# Fitting a nanobody to an Hpt domain

The surface this nanobody covers is mostly helical, with a hydrophobic patch, an arginine, several serines and a neighbouring loop. It belongs to an Hpt domain-containing protein from Sulfuritalea sp.

Target sequence: MHATPQDSRDPQAGPAPIDRKVLDQYREIDPAGGPGLAHRIARIYIDSSAETLRQVEQAIAGRNAEALRQATHSLKSSTASIGAMTLAGLFRELEALAKAARMDDALVVLGAVRLEYERVLVALRDLLAEAP

Starting nanobody: QVQLQESGGGLVQPGGSLTLSCAASGYVDEYLLMGWFRQAPGKENEGVAAIFTDDGSTTYADSVKGRFTISRDNAKDTVYLRMNSLKPEDTAIYYCASLGFYFSPLVFNLYWGQGTQVTVSS

This is the structural model for those sequences.
Amino acid sequence: MHATPQDSRDPQAGPAPIDRKVLDQYREIDPAGGPGLAHRIARIYIDSSAETLRQVEQAIAGRNAEALRQATHSLKSSTASIGAMTLAGLFRELEALAKAARMDDALVVLGAVRLEYERVLVALRDLLAEAP
Amino acid sequence: QVQLQESGGGLVQPGGSLTLSCAASGYVDEYLLMGWFRQAPGKENEGVAAIFTDDGSTTYADSVKGRFTISRDNAKDTVYLRMNSLKPEDTAIYYCASLGFYFSPLVFNLYWGQGTQVTVSS
Repeated sequence: MHATPQDSRDPQAGPAPIDRKVLDQYREIDPAGGPGLAHRIARIYIDSSAETLRQVEQAIAGRNAEALRQATHSLKSSTASIGAMTLAGLFRELEALAKAARMDDALVVLGAVRLEYERVLVALRDLLAEAP
Repeated sequence: QVQLQESGGGLVQPGGSLTLSCAASGYVDEYLLMGWFRQAPGKENEGVAAIFTDDGSTTYADSVKGRFTISRDNAKDTVYLRMNSLKPEDTAIYYCASLGFYFSPLVFNLYWGQGTQVTVSS
């Protein structure tokens, strides 16, 4: 039982888009415990992932399995490094589909990727807006 | 792979000064942060000072503010910790640490040096 204000409701389904414990490890590297490193990592991810996600979309549209494999391999590890474990799992699934050249199935999974990616972006932007 | 080499540790009397240096070598696309941690006997590892490589901003543990200064040689991948007004509680192994990354694929790695002993004793 927590003292936080809560409407009466059931536990929510699904994991949070970001596991904050992963990002908290970066705060521990900062001698003052501040958010500066985590904020920089979040900004780098937002910028880099946007370009690589465009590459994923282009690879699926062009049915280029090798390009899809390379882009999703990159996004899988970088996404895990910021604690976005659900999204990293979706990129792992896309990577497997790319290895099998199952590009129609990849298009279906891309829908879930887009939805989860937006949840991750919102969470990262919220992180960047937090005061120390 | 990046290697970090500390130097400048030693024995000094209370109130004295030392400067530590840390030279980074090997390949990484960019460093994001370079800094110092310390571990005193029987204590947990704690951050001491760090410098962010993008804008040169610095952070310090409360216990060393005003006494320690971190700086970076812009021409080299070398960071320095100038330690003034040293106290017996500053006695520790000091480790250089650096977070570097590669762009393609995007990977962040934390690197550690081997440590250098600083002893503050009369």

All structures and binding outcomes here are computed predictions, not measurements. Residues are numbered sequentially along each chain, without an antibody numbering scheme. Every swap is in the binder, and each mutant is compared with the baseline, the best design so far.

## Leucine 32 to proline, phenylalanine 52 to tyrosine, phenylalanine 101 to histidine

Binder Leu32 touches target Leu37, Arg40 and Ile44, Phe52 covers target Gly36, Leu37 and Arg40, and Phe101 meets target Ile44. What happens when all three change?

Predicted affinity decreases sharply, and no reliable binding position emerges. Proline may distort CDR1, while the more polar rings may suit this patch less well.

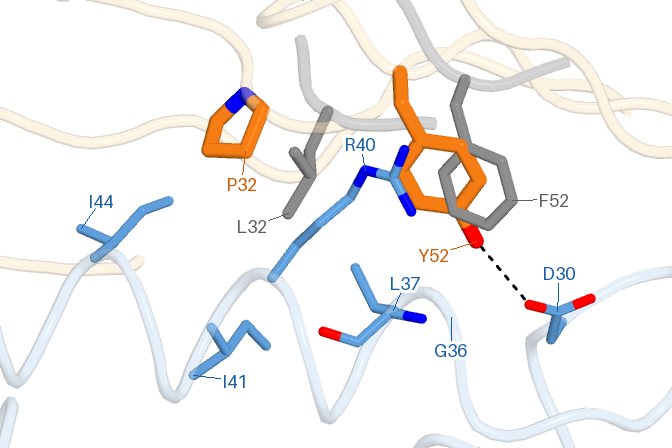
Phenylalanine 52 to tyrosine and leucine 32 to proline, with old side chains gray, new ones orange and target residues, including Leu37 and Arg40, blue. Only one of the repeated predictions is pictured each time, with dashes for its possible hydrogen bonds; the text goes by what most predictions agree on, which may be fewer bonds.

## Alanine 50 to histidine, leucine 99 to isoleucine

Binder Ala50 rests on target Pro31, and Leu99 on target Tyr26. How do new shapes fare here?

The mutant comes out far behind in the prediction, with its placement uncertain. Histidine may crowd the target loop, though isoleucine's different branching could also matter.

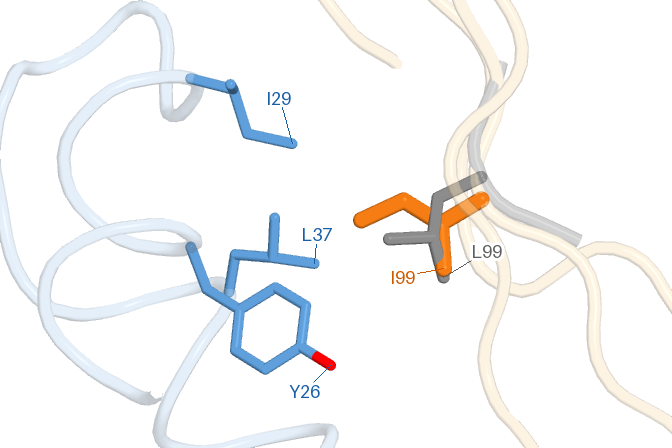
Leucine 99 to isoleucine, with target Tyr26, Ile29 and Leu37.

## Aspartate 55 to glutamine, threonine 59 to leucine, proline 105 to histidine

Binder Asp55 forms a salt bridge with target Arg40, Thr59 hydrogen-bonds to target Asp30, and Pro105 touches target Ser74. What does replacing them do?

The combination is predicted to be strongly deleterious, leaving no dependable pose. Glutamine lacks the charge and leucine the hydroxyl used in those bonds, which may contribute.

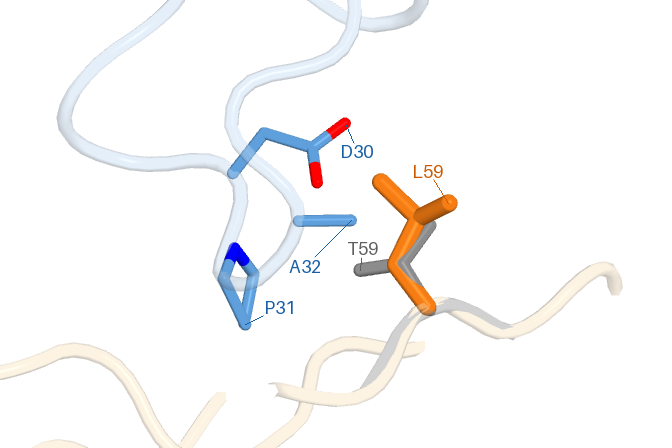
Threonine 59 to leucine, overlaid on the baseline pose, with target Asp30, Pro31 and Ala32.

## Proline 105 to tyrosine, leucine 110 to lysine

In the binder's CDR3, Pro105 lies against target Ser74 and Leu110 against target Ile29. What comes of adding an aromatic ring and a charge?

This mutant is predicted to bind much worse. Tyr105 meets target His73, while Lys110 keeps target Ile29 and adds a salt bridge to target Glu28. These reasonable-looking contacts do not explain the loss.

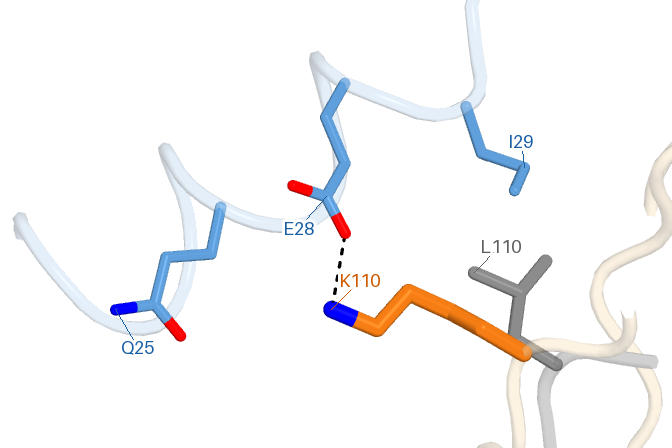
Leucine 110 to lysine, with target Gln25, Glu28 and Ile29.

## Aspartate 54 to leucine, phenylalanine 108 to isoleucine

Binder Asp54 pairs with target Arg40, and Phe108 covers target Ile41 and Ile44. How do aliphatic replacements compare?

They come out far behind in the prediction, without a trustworthy pose. Losing the salt bridge, the broad aromatic face or both could be responsible.

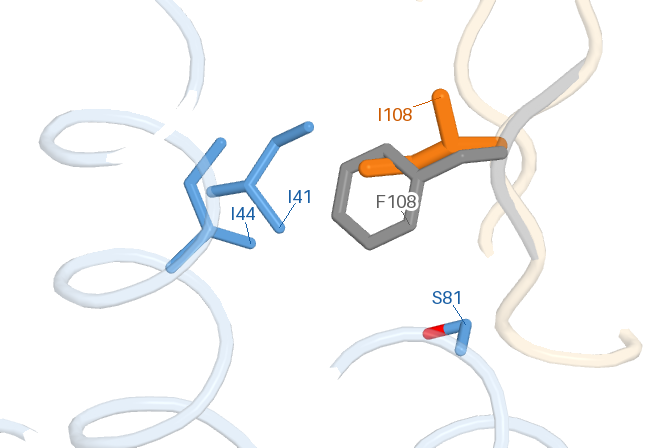
Phenylalanine 108 to isoleucine, overlaid on the baseline pose, with target Ile41 and Ile44.

## Alanine 50 to proline, phenylalanine 52 to leucine, aspartate 54 to glutamine

In CDR2, Ala50 touches target Pro31, Phe52 spans target Gly36, Leu37 and Arg40, and Asp54 pairs with that arginine. What follows from reworking this stretch?

Predicted affinity decreases greatly, and the nanobody sits differently. Pro50 touches target Pro31 and Leu37, Leu52 meets target Leu37 and Ile41, and Gln54 hydrogen-bonds to target Ser81. The original residues probably help set the binder's orientation.

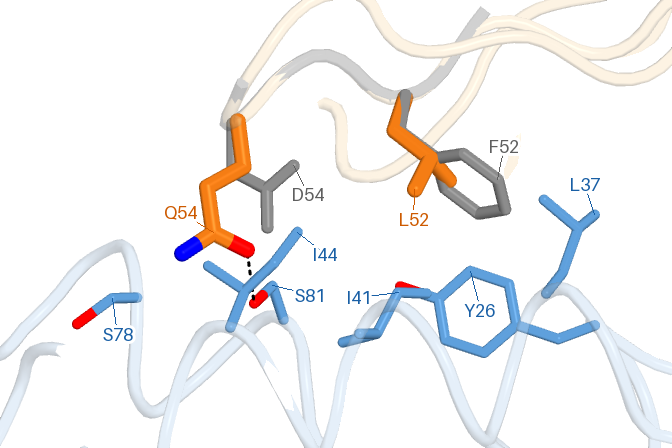
Phenylalanine 52 to leucine and aspartate 54 to glutamine, with the designs superimposed beside target Leu37, Ile41 and Ser81.

## Alanine 50 to glycine, leucine 110 to lysine

Binder Ala50 contacts target Pro31, and Leu110 target Ile29. What if the lysine comes with a glycine this time?

The pair is predicted to be roughly neutral, so the baseline stays. Gly50 only grazes target Pro31, which binder Leu33 and framework Phe37 now touch, and binder Thr59 loses target Asp30. Lys110 still lies on target Ile29, perhaps using its hydrocarbon stem as leucine would. This makes Tyr105 the likelier cause of the earlier lysine mutant's loss.

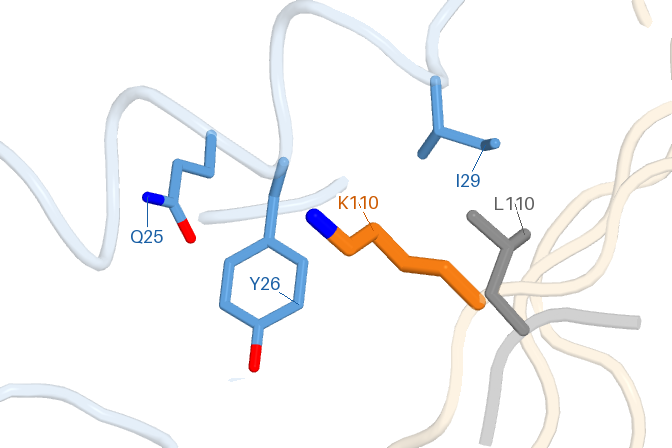
Leucine 110 to lysine, with target Gln25, Tyr26 and Ile29.

## Serine 57 to valine, leucine 106 to glutamine

Binder Ser57 brushes target Arg40, while Leu106 nestles among target Ile44, Tyr45 and Ser78. What does reversing their polarity do?

The mutant is predicted to bind far worse. Val57 remains peripheral, and Gln106 trades leucine's packing for hydrogen bonds, including to target Ser48 and Thr52. Those bonds may not repay the lost hydrophobic burial.

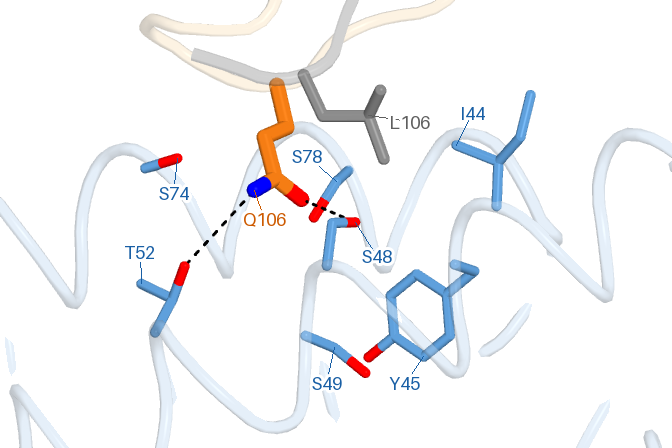
Leucine 106 to glutamine, with target Ile44, Tyr45, Ser48 and Thr52.

## Phenylalanine 108 to tyrosine, leucine 110 to glutamine

Binder Phe108 sits on target Ile41 and Ile44, and Leu110 on target Ile29. How do polar counterparts of similar size perform?

The swaps are predicted to be highly deleterious. Tyr108 keeps target Ile41 but exchanges Ile44 for Ser81, Gln110 retains its partner, and binder Thr59 loses target Asp30. A hydroxyl may be costly beside the isoleucines, though neither swap is tested alone.

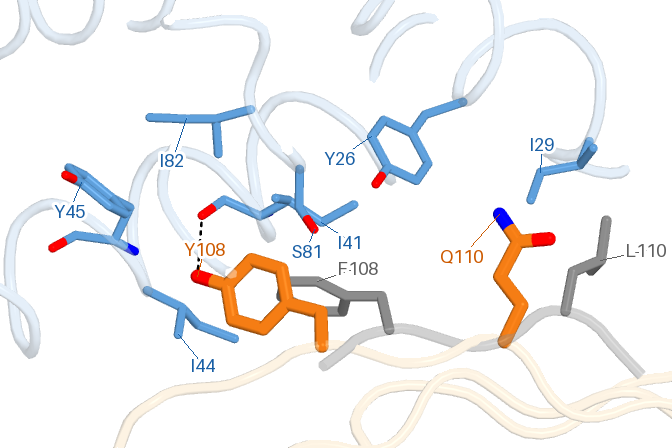
Phenylalanine 108 to tyrosine and leucine 110 to glutamine, with target Ile29, Ile41 and Ser81.

## Aspartate 55 to tryptophan, leucine 99 to glutamine, phenylalanine 108 to leucine

Binder Asp55 pairs with target Arg40, Leu99 touches target Tyr26, and Phe108 meets target Ile41 and Ile44. Where does this mutant land?

It lands far behind in the prediction, with no convincing placement. Removing a charge pair while reducing hydrophobic surface plausibly weakens the hold of both CDR2 and CDR3.

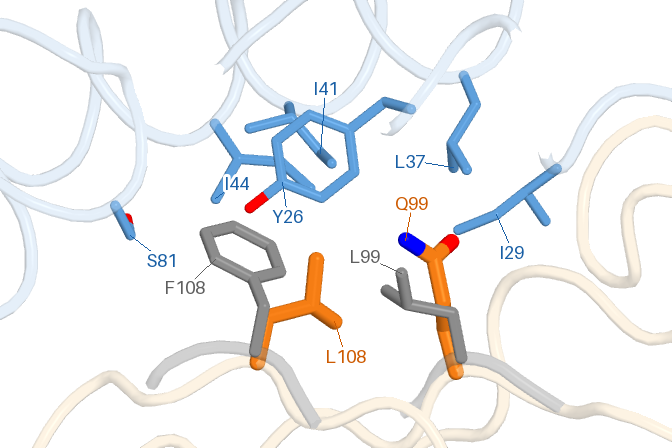
Leucine 99 to glutamine and phenylalanine 108 to leucine, overlaid on the baseline pose, with target Tyr26, Ile41 and Ile44.

## Alanine 50 to valine, phenylalanine 52 to methionine, phenylalanine 108 to arginine

Binder Ala50 touches target Pro31, Phe52 covers target Gly36, Leu37 and Arg40, and Phe108 covers target Ile41 and Ile44. What happens with a larger residue at 50 and neither ring?

Predicted affinity decreases, and the pose shifts. Val50 keeps target Pro31, Met52 moves to target Ile41, and Arg108 reaches target Val22 and hydrogen-bonds to target Gln25. Arginine's charge probably fits poorly on the isoleucines, though any of the swaps could drive the shift.

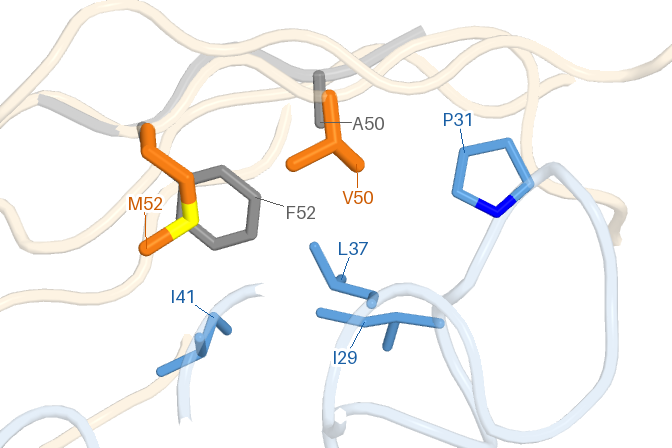
Phenylalanine 52 to methionine and alanine 50 to valine, with the designs superimposed beside target Pro31, Leu37 and Ile41.

## Leucine 32 to methionine, leucine 33 to glycine, aspartate 55 to serine

Both CDR1 leucines touch target Leu37, Leu32 also reaches target Arg40 and Ile44, and Asp55 pairs with that arginine. How do flexible or smaller residues fare?

The mutant is predicted to bind much worse and cannot be placed reliably. Glycine removes packing surface and serine removes a charge, and either may matter.

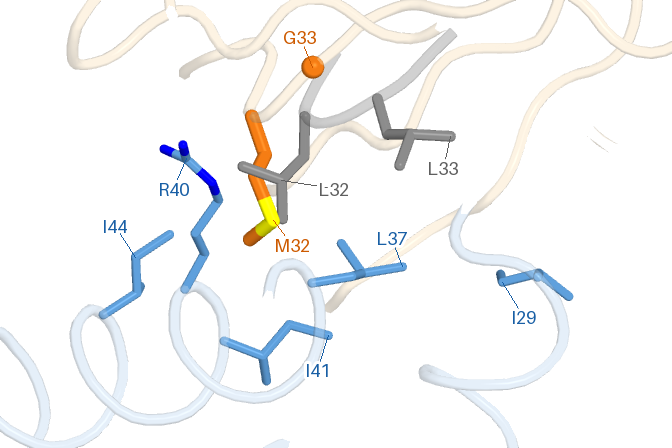
Leucine 32 to methionine and leucine 33 to glycine, with target Leu37, Arg40 and Ile44.

## Leucine 32 to isoleucine, phenylalanine 52 to leucine, serine 104 to arginine

Binder Leu32 and Phe52 share target Leu37 and Arg40, while Ser104 has no consistent partner. What do two hydrophobic swaps and a new charge bring?

Predicted affinity decreases steeply, and the pose is unresolved. Side-chain shape may matter around target Leu37, beyond hydrophobicity alone.

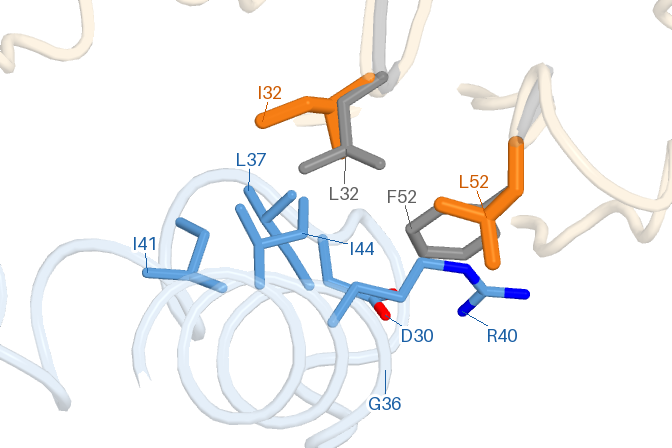
Phenylalanine 52 to leucine and leucine 32 to isoleucine, overlaid on the baseline pose, with target Leu37 and Arg40.

## Phenylalanine 103 to arginine, serine 104 to arginine

Neither of these CDR3 residues touches the target consistently. What effect do arginines have?

The mutant comes out ahead in the prediction and becomes the baseline, carrying both swaps forward. Arg103 only brushes target Ser48, and Arg104 grazes target Glu51. Attraction to that glutamate may help, but such faint contacts leave the gain largely unexplained.

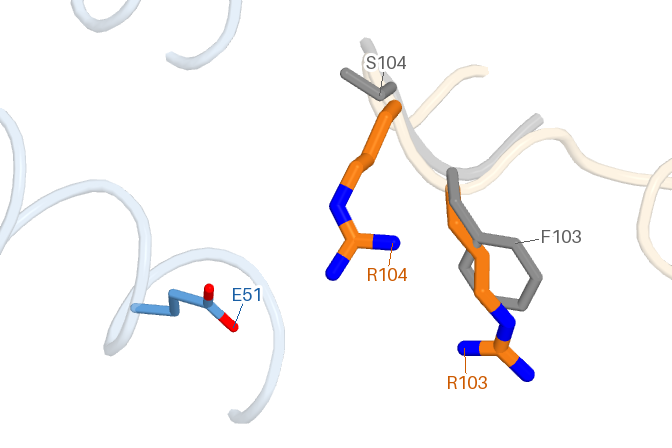
Phenylalanine 103 to arginine and serine 104 to arginine, with target Glu51.

## Aspartate 29 to serine, glycine 100 to asparagine, proline 105 to threonine

Binder Asp29 and Gly100 lack lasting target contacts, while Pro105 rests on target Ser74. How does this trio of swaps compare?

It is predicted to be beneficial, and all three swaps join the baseline. Thr105 keeps target Ser74 and adds backbone-mediated hydrogen bonds with target Ser77 and Ser78, while Ser29 and Asn100 find no steady partner.

Binder Ser57, Arg103 and Arg104 gain hydrogen bonds to target Arg40, Ser48 and Gln55, respectively, although binder Leu32, Leu33 and Leu99 lose some packing. Replacing proline frees a backbone NH and may let CDR3 settle against the helix, but the other swaps could also reshape the loops.

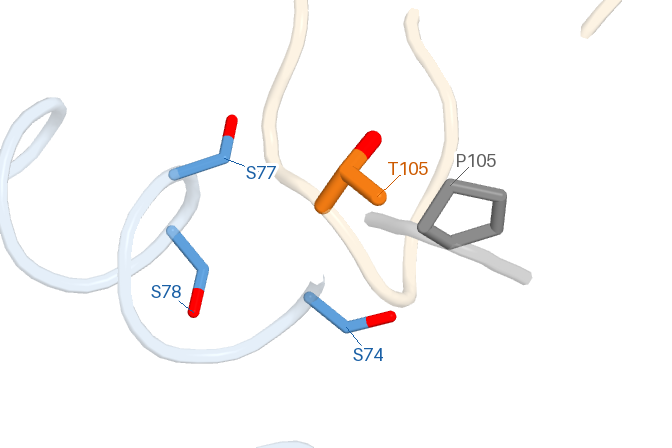
Proline 105 to threonine, with target Ser74, Ser77 and Ser78.

## Aspartate 55 to glycine, phenylalanine 101 to tyrosine, threonine 105 to serine

Binder Asp55 pairs with target Arg40, Phe101 touches target Ile44, and Thr105 engages target Ser74, Ser77 and Ser78. What if two side chains shrink and the ring gains a hydroxyl?

The mutant falls far behind in the prediction. Tyr101 keeps target Ile44, and Ser105 keeps the backbone bonds but stops packing against target Ser74. The salt bridge at 55 disappears, binder Phe52 loses target Gly36, and Thr59 loses target Asp30, suggesting a loosened CDR2.

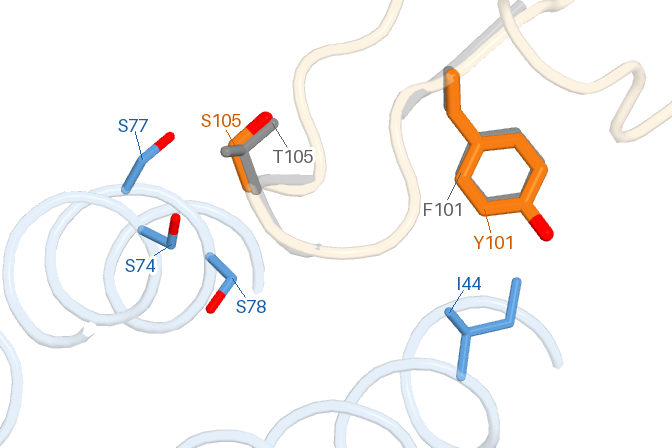
Threonine 105 to serine and phenylalanine 101 to tyrosine, with target Ile44, Ser74, Ser77 and Ser78.

## Phenylalanine 52 to aspartate, aspartate 55 to lysine

Binder Phe52 lies across target Gly36, Leu37 and Arg40, and Asp55 pairs with that arginine. What does redistributing charge here do?

Predicted affinity decreases sharply, with no credible pose. Aspartate probably cannot replace the ring's packing, and lysine may repel the arginine.

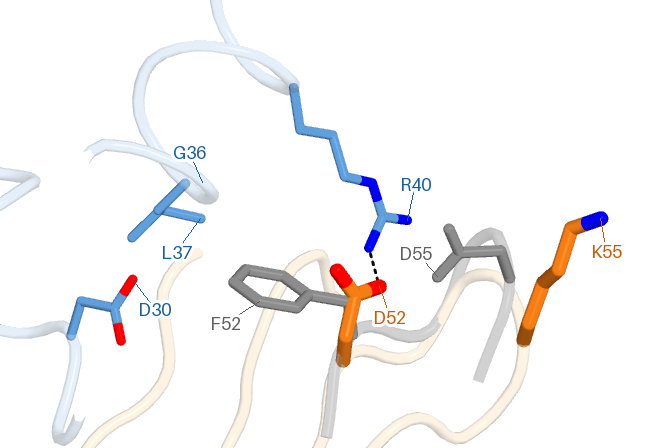
Phenylalanine 52 to aspartate and aspartate 55 to lysine, with target Gly36, Leu37 and Arg40.

## Which design is best overall?

The best design combines aspartate 29 to serine, glycine 100 to asparagine, phenylalanine 103 to arginine, serine 104 to arginine and proline 105 to threonine. It is predicted to bind far better than the starting nanobody, with a confidently modelled interface.

Final sequence: QVQLQESGGGLVQPGGSLTLSCAASGYVSEYLLMGWFRQAPGKENEGVAAIFTDDGSTTYADSVKGRFTISRDNAKDTVYLRMNSLKPEDTAIYYCASLNFYRRTLVFNLYWGQGTQVTVSS

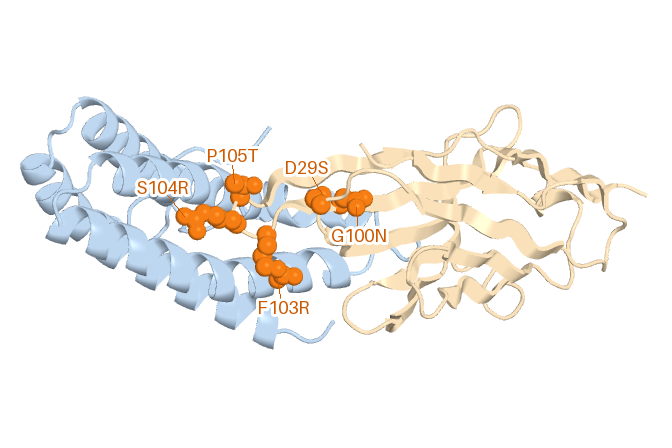
The final complex, with the target pale blue, the binder pale orange and side chains that differ from the start as orange spheres.

## What does this target want from a binder?

The predictions favor a preserved hydrophobic centre: binder Leu32 and Phe52 on target Leu37 and Arg40, Phe101 and Leu106 on target Ile44, and Phe108 on target Tyr26 and Ile41. Beside it, they favor acidic side chains at binder 54 and 55 facing target Arg40, a small residue at 50 against target Pro31, and threonine at 59 by target Asp30.

The predicted gains come with swaps outside that centre, including arginines at binder 103 and 104 and threonine at 105, which hydrogen-bond to the target's serines and Gln55. Binder position 110 appears able to accept lysine.

The predictions disfavor mutants that remove the CDR2 acids, replace Phe52 or Phe108, make Leu106 polar or put a bulky aromatic ring at 105. Because the swaps always come in groups, each of these preferences remains an inference.